User: How does a binder meet a site that combines greasy side chains, polar loops and a positively charged helix? The target is a NADAR family protein from Sphingomonadales, and the design is a 67-residue minibinder.

Target: MSEVERFTFFWSGPFSQWHKSAFNLDGVVYNTAEQYMMAEKARLFRDHEACARILAATDPRDQKAIGRRVRDFDESRWNTAARDIVYRGNRAKFTTHRDLLTTLFNTQGTTLVEASPLDTIWGIGLAADDPDANDRTKWRGTNWLGEVLTNLRDTLLAEQAAKGIPEIVERAVRKSKDRA

Starting design: MPKYYIRLANSPRIIGLEDKYQLLMVIEHAIWDGIDAYIFDKNGKFRELVPPSNLRKALEKILEEEE

Predicted structure:
């Protein structure tokens, strides 16, 4: 029996790259996941002026605009690195703020989906109220942000469960050795 | 209920937007791609056509009207 895949749609709010959510990563403070993403983009292409401007910009609109003008941009290099960069920034964001972590865990059992009618890479190219949004085969985008967040949630849940599972397995193994 | 309605000139679809962050994302998209935007009021009635060069000022006006 196949189960219907369940979705948590977002375009703004806690899962957005633009959500104000200060976090420290490698000794640098970022105020949004967007700021981290754009700073890492600037670092990837060695645009230190853009990086400094991004870190000084508090408005995610400005962070994105500066990142769109990074010098020597190479789409292939960016596309290869981008999901890992976004994953690392969001891991720091969601593990820094207990309320955000709880919000992320409350989506358990669903696939997170960026329901942006405009973004066909990070989102699905459809708004959440579009009937086609509920059918993955009709999506018009690859949902990279939704995939990253879903994988992050599941990884963090597995890490939490593993703290209990090793202890339970260790106890069972110790009892077996005493009898054997 | 959407708080804002915008149509980008390269699409026939009016986009209903739930909050100011979605509005900012649409406006930034239109500025970057050089797309005119049709601004509607909360009842879906056409207000104005805004070229990319004026979109930041139009955004400021929309947000000021909200208080």
């Amino acid at each position: 029996m196949s189960e219907v895949e369940r979705f948590t749609f977002f375009w703004s709010g806690p899962f957005s790259q633009w959500h104000k959510s200060a976090f420290n990563l490698d000794g640098v403070v970022y105020n949004t996941a967007e700021q981290y993403m754009m700073a890492e983009k600037a670092r990837l292409f060695r645009d230190h002026e853009a990086c400094a401007r991004i870190l000084a910009a508090t408005d995610p609109r400005d962070q994105k605009a500066i990142g769109r003008r990074v010098r020597d941009f190479d789409e292939s290099r960016w596309n290869t690195a981008a999901r890992d960069i976004v994953y690392r920034g969001n891991r720091a964001k969601f593990t820094t703020h207990r309320d955000l972590l709880t919000t992320l865990f409350n989506t358990q059992g669903t696939t997170l989906v960026e329901a942006s009618p405009l973004d066909t890479i990070w989102g699905i190219g459809l708004a959440a109220d579009d009937p086609d949004a509920n059918d993955r085969t009709k999506w018009r985008g690859t949902n990279w942000l939704g995939e990253v967040l879903t994988n992050l949630r599941d990884t963090l849940l597995a890490e939490q469960a593993a703290k209990g599972i090793p202890e339970i397995v260790e106890r069972a193994v110790r009892k077996s050795k005493d009898r054997a | 209920m959407p708080k804002y309605y915008i149509r980008l000139a390269n699409s026939p679809r009016i986009i209903g937007l739930e909050d100011k962050y979605q509005l900012l994302m649409v406006i930034e998209h239109a500025i970057w791609d050089g797309i005119d935007a049709y601004i509607f009021d909360k009842n879906g009635k056409f207000r104005e056509l805004v070229p990319p060069s004026n979109l930041r000022k139009a955004l400021e006006k929309i947000l000021e009207e909200e208080e």

Expert: At the start, binder L17, Q22, M25 and V26 gather around target W11, while binder D19 and Q22 hydrogen-bond to target S12. The binder's first helix also lays L24 against target R61 and W32 against target R68 and R69. All structures and binding outcomes here come from computer models, not measurements. Each step makes its swaps on the incumbent, the best design so far.

User: What is the expected outcome of W32K relative to the starting design?

Expert: Binding is likely much impaired. Binder W32 rests against target R68 and R69, and with lysine no reliable binding arrangement emerges. Replacing a broad ring with a positive charge beside those arginines plausibly turns contact into repulsion.

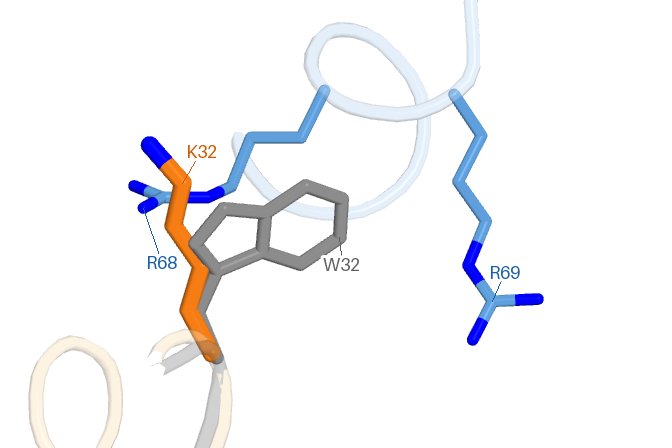
W32K is overlaid on the earlier pose near target R68 and R69, with the old side chain gray, the new one orange and target residues blue. The close-ups each come from a single predicted structure, whose polar contacts are dashed; only those that persist from model to model count as bonds in the text.

User: True or false: V26T+D33P and the incumbent bind about equally?

Expert: False; the variant is predicted to bind worse. In the first helix, binder V26 contacts target W11 and L118, and binder D33 grazes target R68. The variant's placement is uncertain. Threonine adds polarity to a greasy contact and proline can disrupt a helix, so either could be responsible.

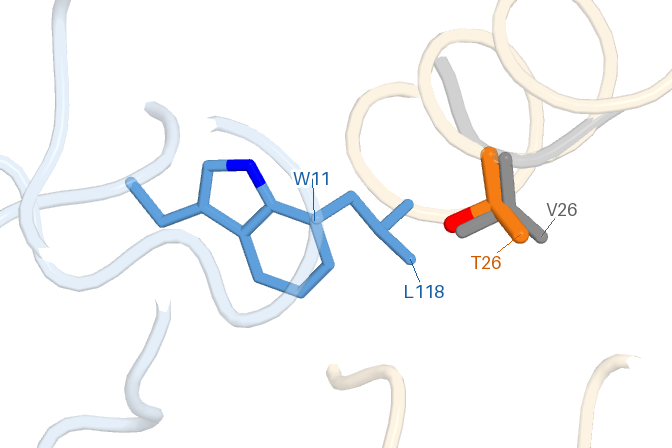
V26T is shown with target W11 and L118.

User: Does I15E favour or disfavour binding?

Expert: It strongly disfavours predicted binding. Binder I15, on the second strand, only brushes target P117 and L118, and the variant has no dependable pose. So light a contact hardly explains the loss, though a carboxylate may be costly in these nonpolar surroundings.

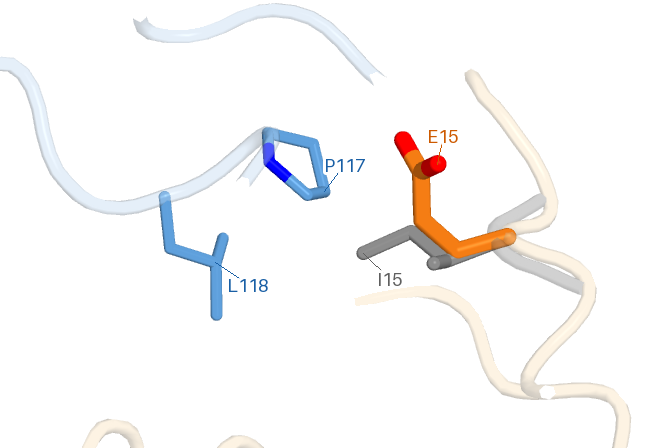
I15E is overlaid on the earlier pose beside target P117 and L118.

User: Does L8K+L59V improve binding?

Expert: No, it is expected to make binding worse. Binder L8, on the first strand, skims target L118, and binder L59, on the second helix, skims target R61. The new contacts cannot be trusted. Lysine may suit a leucine neighbour poorly, but the swaps are not separated.

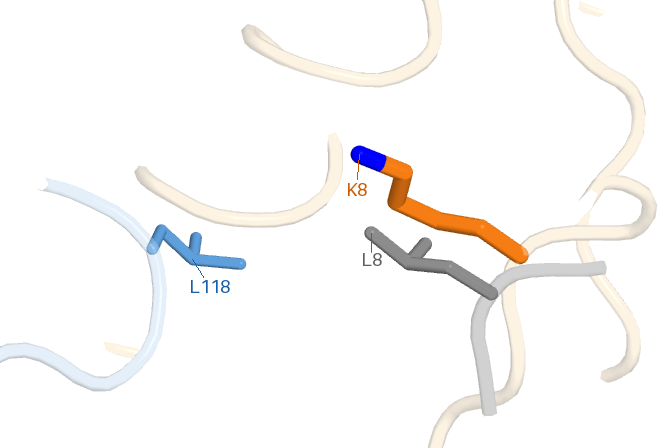
L8K is shown with target L118.

User: How is L24D expected to compare with the incumbent?

Expert: Binding is likely much improved, and this becomes the incumbent. Where binder L24 merely leans on target R61, aspartate forms a salt bridge. One helical turn along, binder E28 gains contact with target K64 and a salt bridge to target R68. Matching the basic helix with acidic side chains probably accounts for the gain.

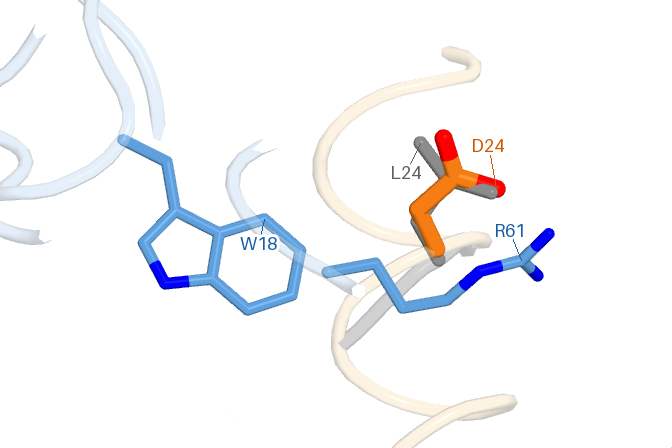
L24D is shown with target W18 and R61.

User: L17F+D24W binds about as well as the incumbent: true or false?

Expert: False; its modelled binding is far worse. Binder L17, on the second strand, contacts target W11, and binder D24 pairs with target R61. The variant finds no convincing fit. Tryptophan cannot keep the salt bridge and phenylalanine may crowd its neighbours, but their shares of the loss are unknown.

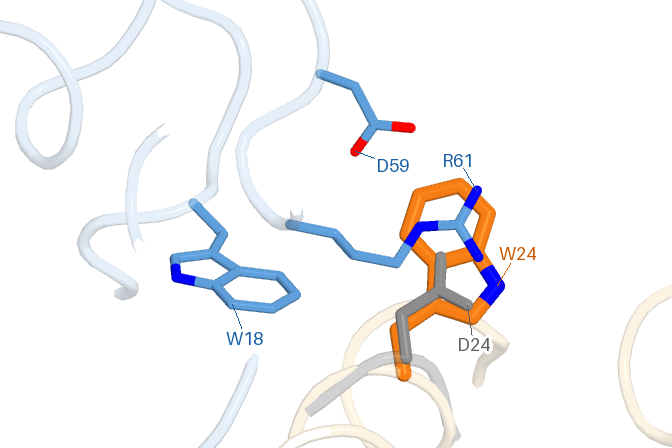
D24W is shown with target W18, D59 and R61.

User: Comment on whether R13F+E28I favours binding.

Expert: The pair is predicted to disfavour it strongly. Binder R13, in a loop, has no stable partner in the incumbent, whereas binder E28 lies against target R61 and K64 and pairs with target R68. Losing that acid is a plausible cause, although the variant's pose is unresolved and R13F may contribute.

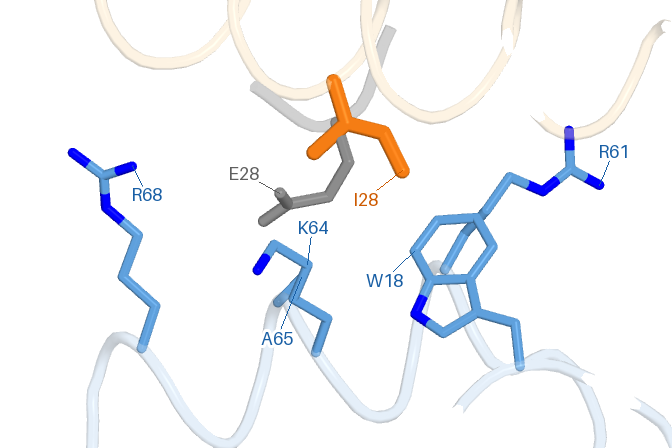
E28I is shown with target R61, K64 and R68.

User: Is binding improved by L59R?

Expert: Yes, in the prediction, and the swap is carried forward. Binder L59 has no lasting target contact, while arginine sits near the like charge of target R61, as binder R56 now does. Binder E28 also loses target K64 and R68. In exchange, binder L8 meets target L118 and binder I15 meets target W11. That packing may compensate, but the contacts do not clearly explain the gain.

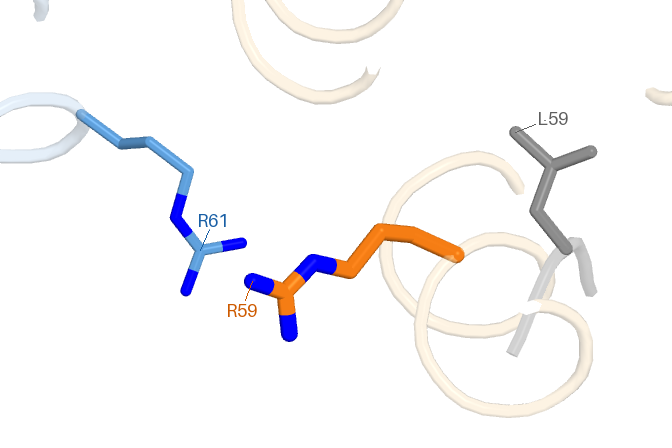
L59R is shown near target R61, with the old binder overlaid on the new pose.

User: Give the expected outcome of Q22V.

Expert: Binding is likely much impaired. Binder Q22, in the first helix, nestles against target W11 and hydrogen-bonds to target S12. Valine yields no reliable pose, perhaps because its side chain cannot supply that bond.

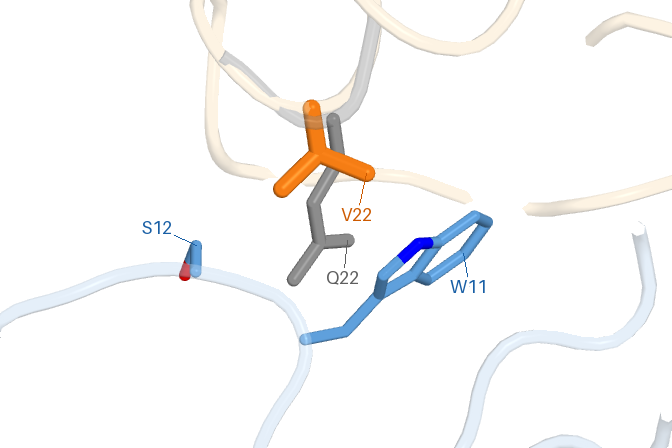
Q22V is shown with target W11 and S12.

User: True or false: D19N leaves binding about the same?

Expert: False; computed binding is far worse. This binder loop position hydrogen-bonds to target S12 with either side chain, although binder Q22 loses its packing against that serine. The negative charge may matter, but the small contact change leaves the size of the drop unexplained.

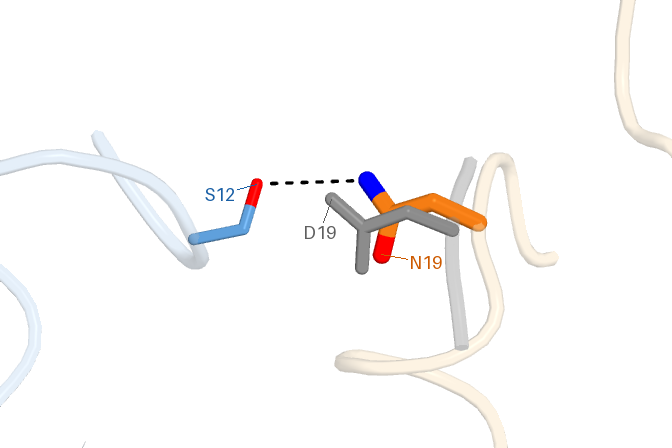
D19N is shown with target S12.

User: Is Q22M favourable or unfavourable for binding?

Expert: It is predicted to be strongly unfavourable. Methionine still touches target W11 and S12, but the hydrogen bond disappears, and binder I15 slips off target W11. Together with Q22V, this suggests that the position needs glutamine's polar tip as well as its bulk.

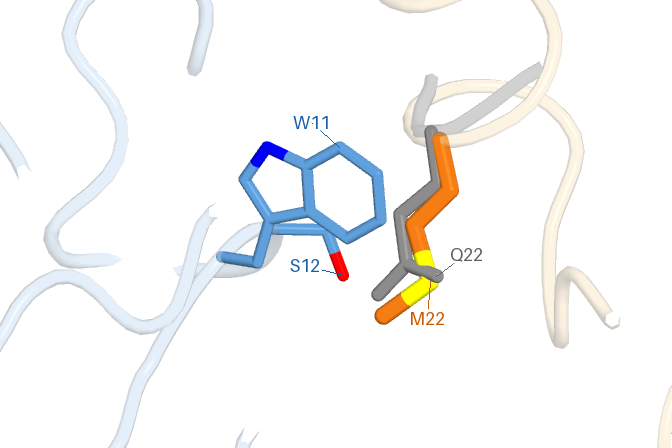
Q22M is shown with target W11 and S12.

User: Does M25Y improve binding?

Expert: No, predicted binding is worse. Binder M25, in the first helix, lies against target W11 and W18. Tyrosine keeps both, reaches target L118 and hydrogen-bonds to target D119. These added contacts do not explain a loss, though the rigid ring may fit less comfortably than flexible methionine.

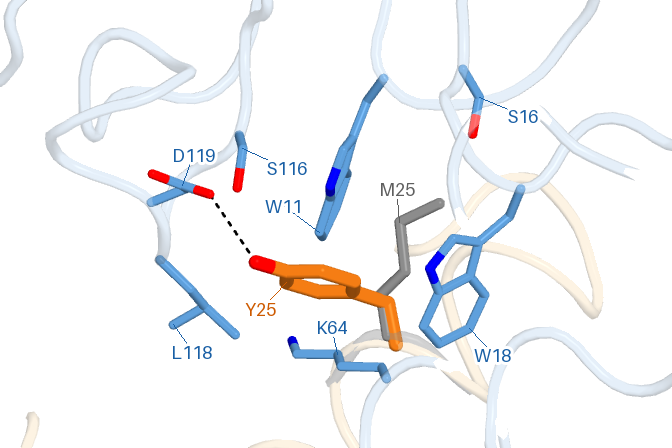
M25Y is shown with target W11, W18, L118 and D119.

User: What outcome is expected for I15T?

Expert: Binding is likely much impaired. In the incumbent, binder I15 sits against target W11 and P117. Threonine scarcely reaches them, and binder L8 loses target L118. As with I15E, a polar replacement seems poorly suited to this hydrophobic patch.

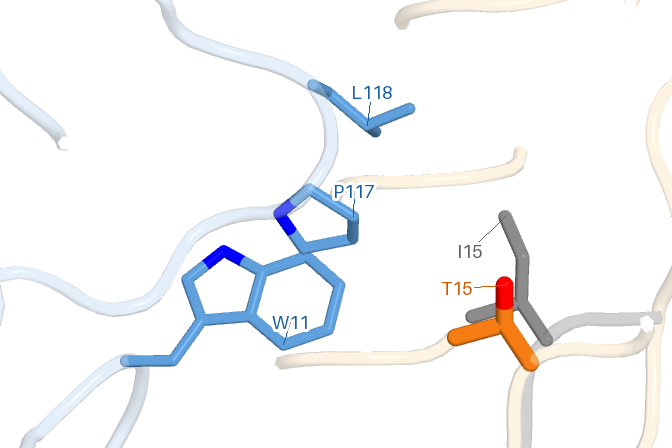
I15T is shown with target W11, P117 and L118.

User: W32E and the incumbent bind about equally. True or false?

Expert: True, as modelled, and the incumbent stays. Glutamate gives up the binder tryptophan's contact with target R69, keeps target R68 and forms a salt bridge with target K64. Charge pairing apparently offsets the lost ring, which lysine could not do here.

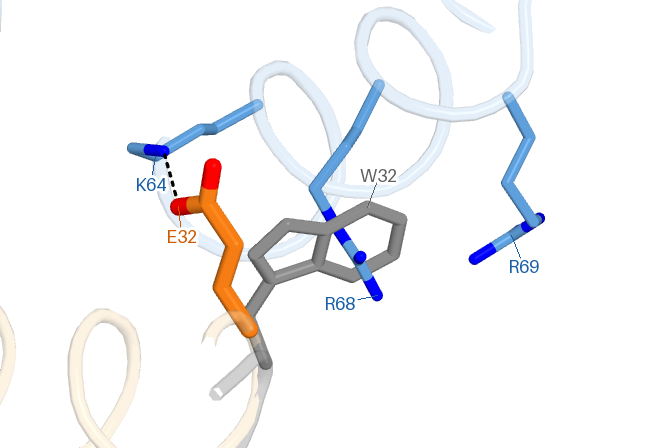
W32E is shown with target K64, R68 and R69.

User: Does M25D favour or disfavour binding?

Expert: It disfavours predicted binding. Methionine's packing against target W11 and W18 gives way to a hydrogen bond with W11 and a negative charge near target E114. Binder Q22 also loses packing against target S12. Repulsion and lost nonpolar contact probably outweigh the new bond.

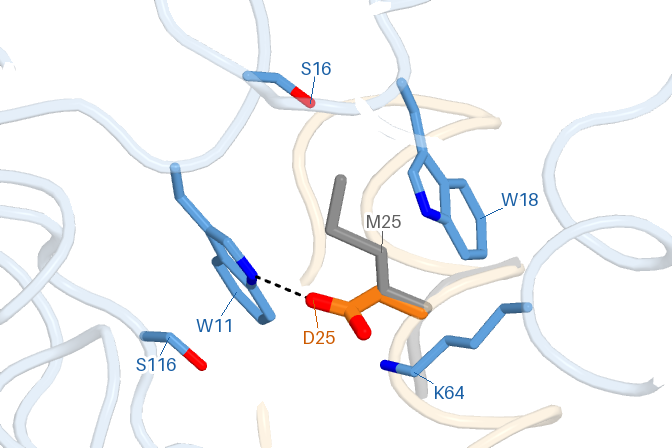
M25D is shown with target W11, S16 and W18.

User: Does M25R make binding better?

Expert: No, it is computed to be worse. Arginine retains target W11 and W18 and hydrogen-bonds to target S16, while binder R13 pairs with target D129. However, binder L8, I15 and Q22 lose packing against target L118, W11 and S12, respectively. All the replacements at binder position 25 are more polar than methionine, suggesting that a nonpolar chain fits best.

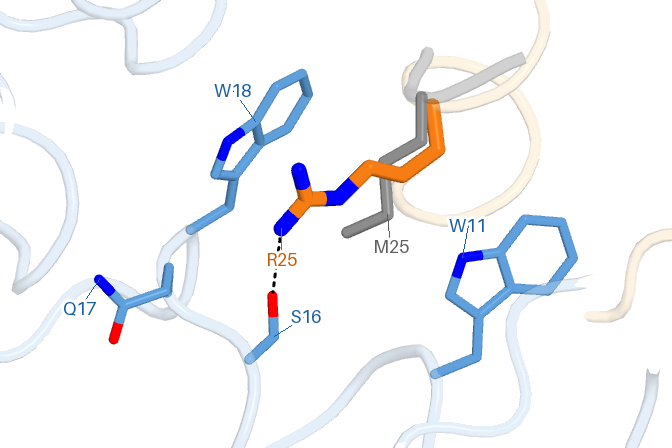
M25R is shown with target W11, S16 and W18.

User: Report the expected outcome of R59M.

Expert: Binding is likely impaired. Methionine removes the like charge near target R61 and makes no stable contact, and binder E28 regains target K64 and R68. Yet binder L8 leaves target L118, and binder R56 loses a salt bridge to target D62. This partly reverses the changes seen with L59R, so arginine may act through how the whole binder sits.

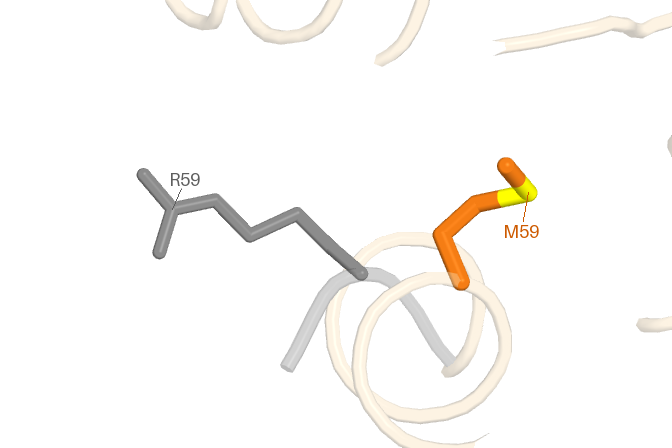
R59M is shown with the old binder overlaid on the new pose and no target residue near enough to draw.

User: True or false: Y21E+W32D binds about as well as the incumbent?

Expert: False; it is predicted to bind better and becomes the incumbent. Binder Y21, in the first helix, only grazes target S12 and W18. Glutamate settles against both and hydrogen-bonds to target S16 and the backbone of target G13. Binder D32 gives up target R69 but pairs with target K64 and keeps target R68, adding a backbone hydrogen bond there. Binder D33 gains a salt bridge to target R68, while binder I15 loses target W11. Both acids appear to find suitable partners, so neither takes the credit alone.

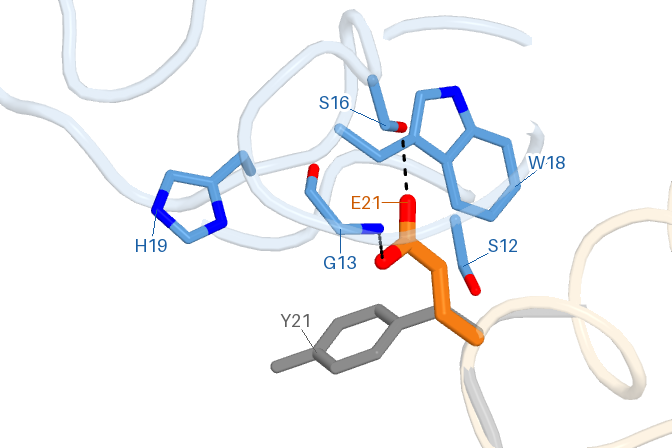
Y21E is shown with target S12, G13, S16 and W18.

User: Which design is best overall?

Expert: The one carrying Y21E+L24D+W32D+L59R. It is predicted to bind far better than the starting design, with a confidently modelled interface.

Final design: MPKYYIRLANSPRIIGLEDKEQLDMVIEHAIDDGIDAYIFDKNGKFRELVPPSNLRKAREKILEEEE

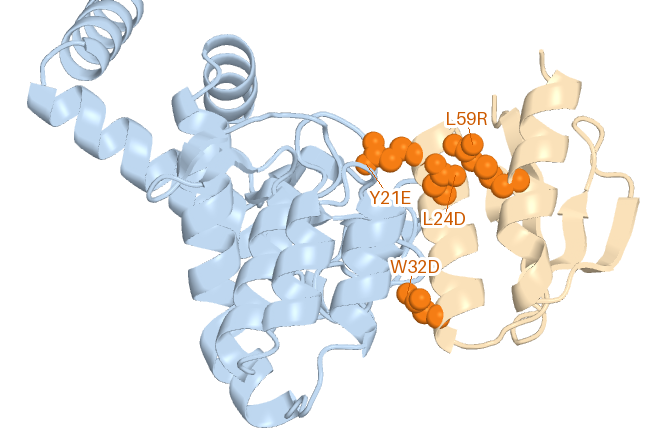
The final complex is shown with the target pale blue, the binder pale orange and side chains that differ from the start as orange spheres.

User: What does this target want from a binder?

Expert: The predictions favour a nonpolar centre, with binder L8, L17, M25 and V26, joined by H29, covering target W11, W18 and L118. Flexible methionine is preferred at binder position 25, and isoleucine at 15 despite its variable contact. Beside this centre, they favour specific hydrogen bonds: binder D19 and Q22 to target S12 and, in the best design, binder E21 to target G13 and S16.

Facing target R61, K64 and R68, they favour acids at binder positions 24, 28, 32 and 33. D24 has the clearest support, although its salt bridge becomes simple packing in the final model. Binder R13 and R56 add salt bridges to target D130 and D62, and arginine is favoured at binder position 59 for unclear reasons.

The predictions argue against lysine at binder position 32, polar replacements at 15, charge or a bulky ring at 25, and removing the charge at 19 or the hydrogen bond at 22. Extra contacts alone do not ensure better predicted binding.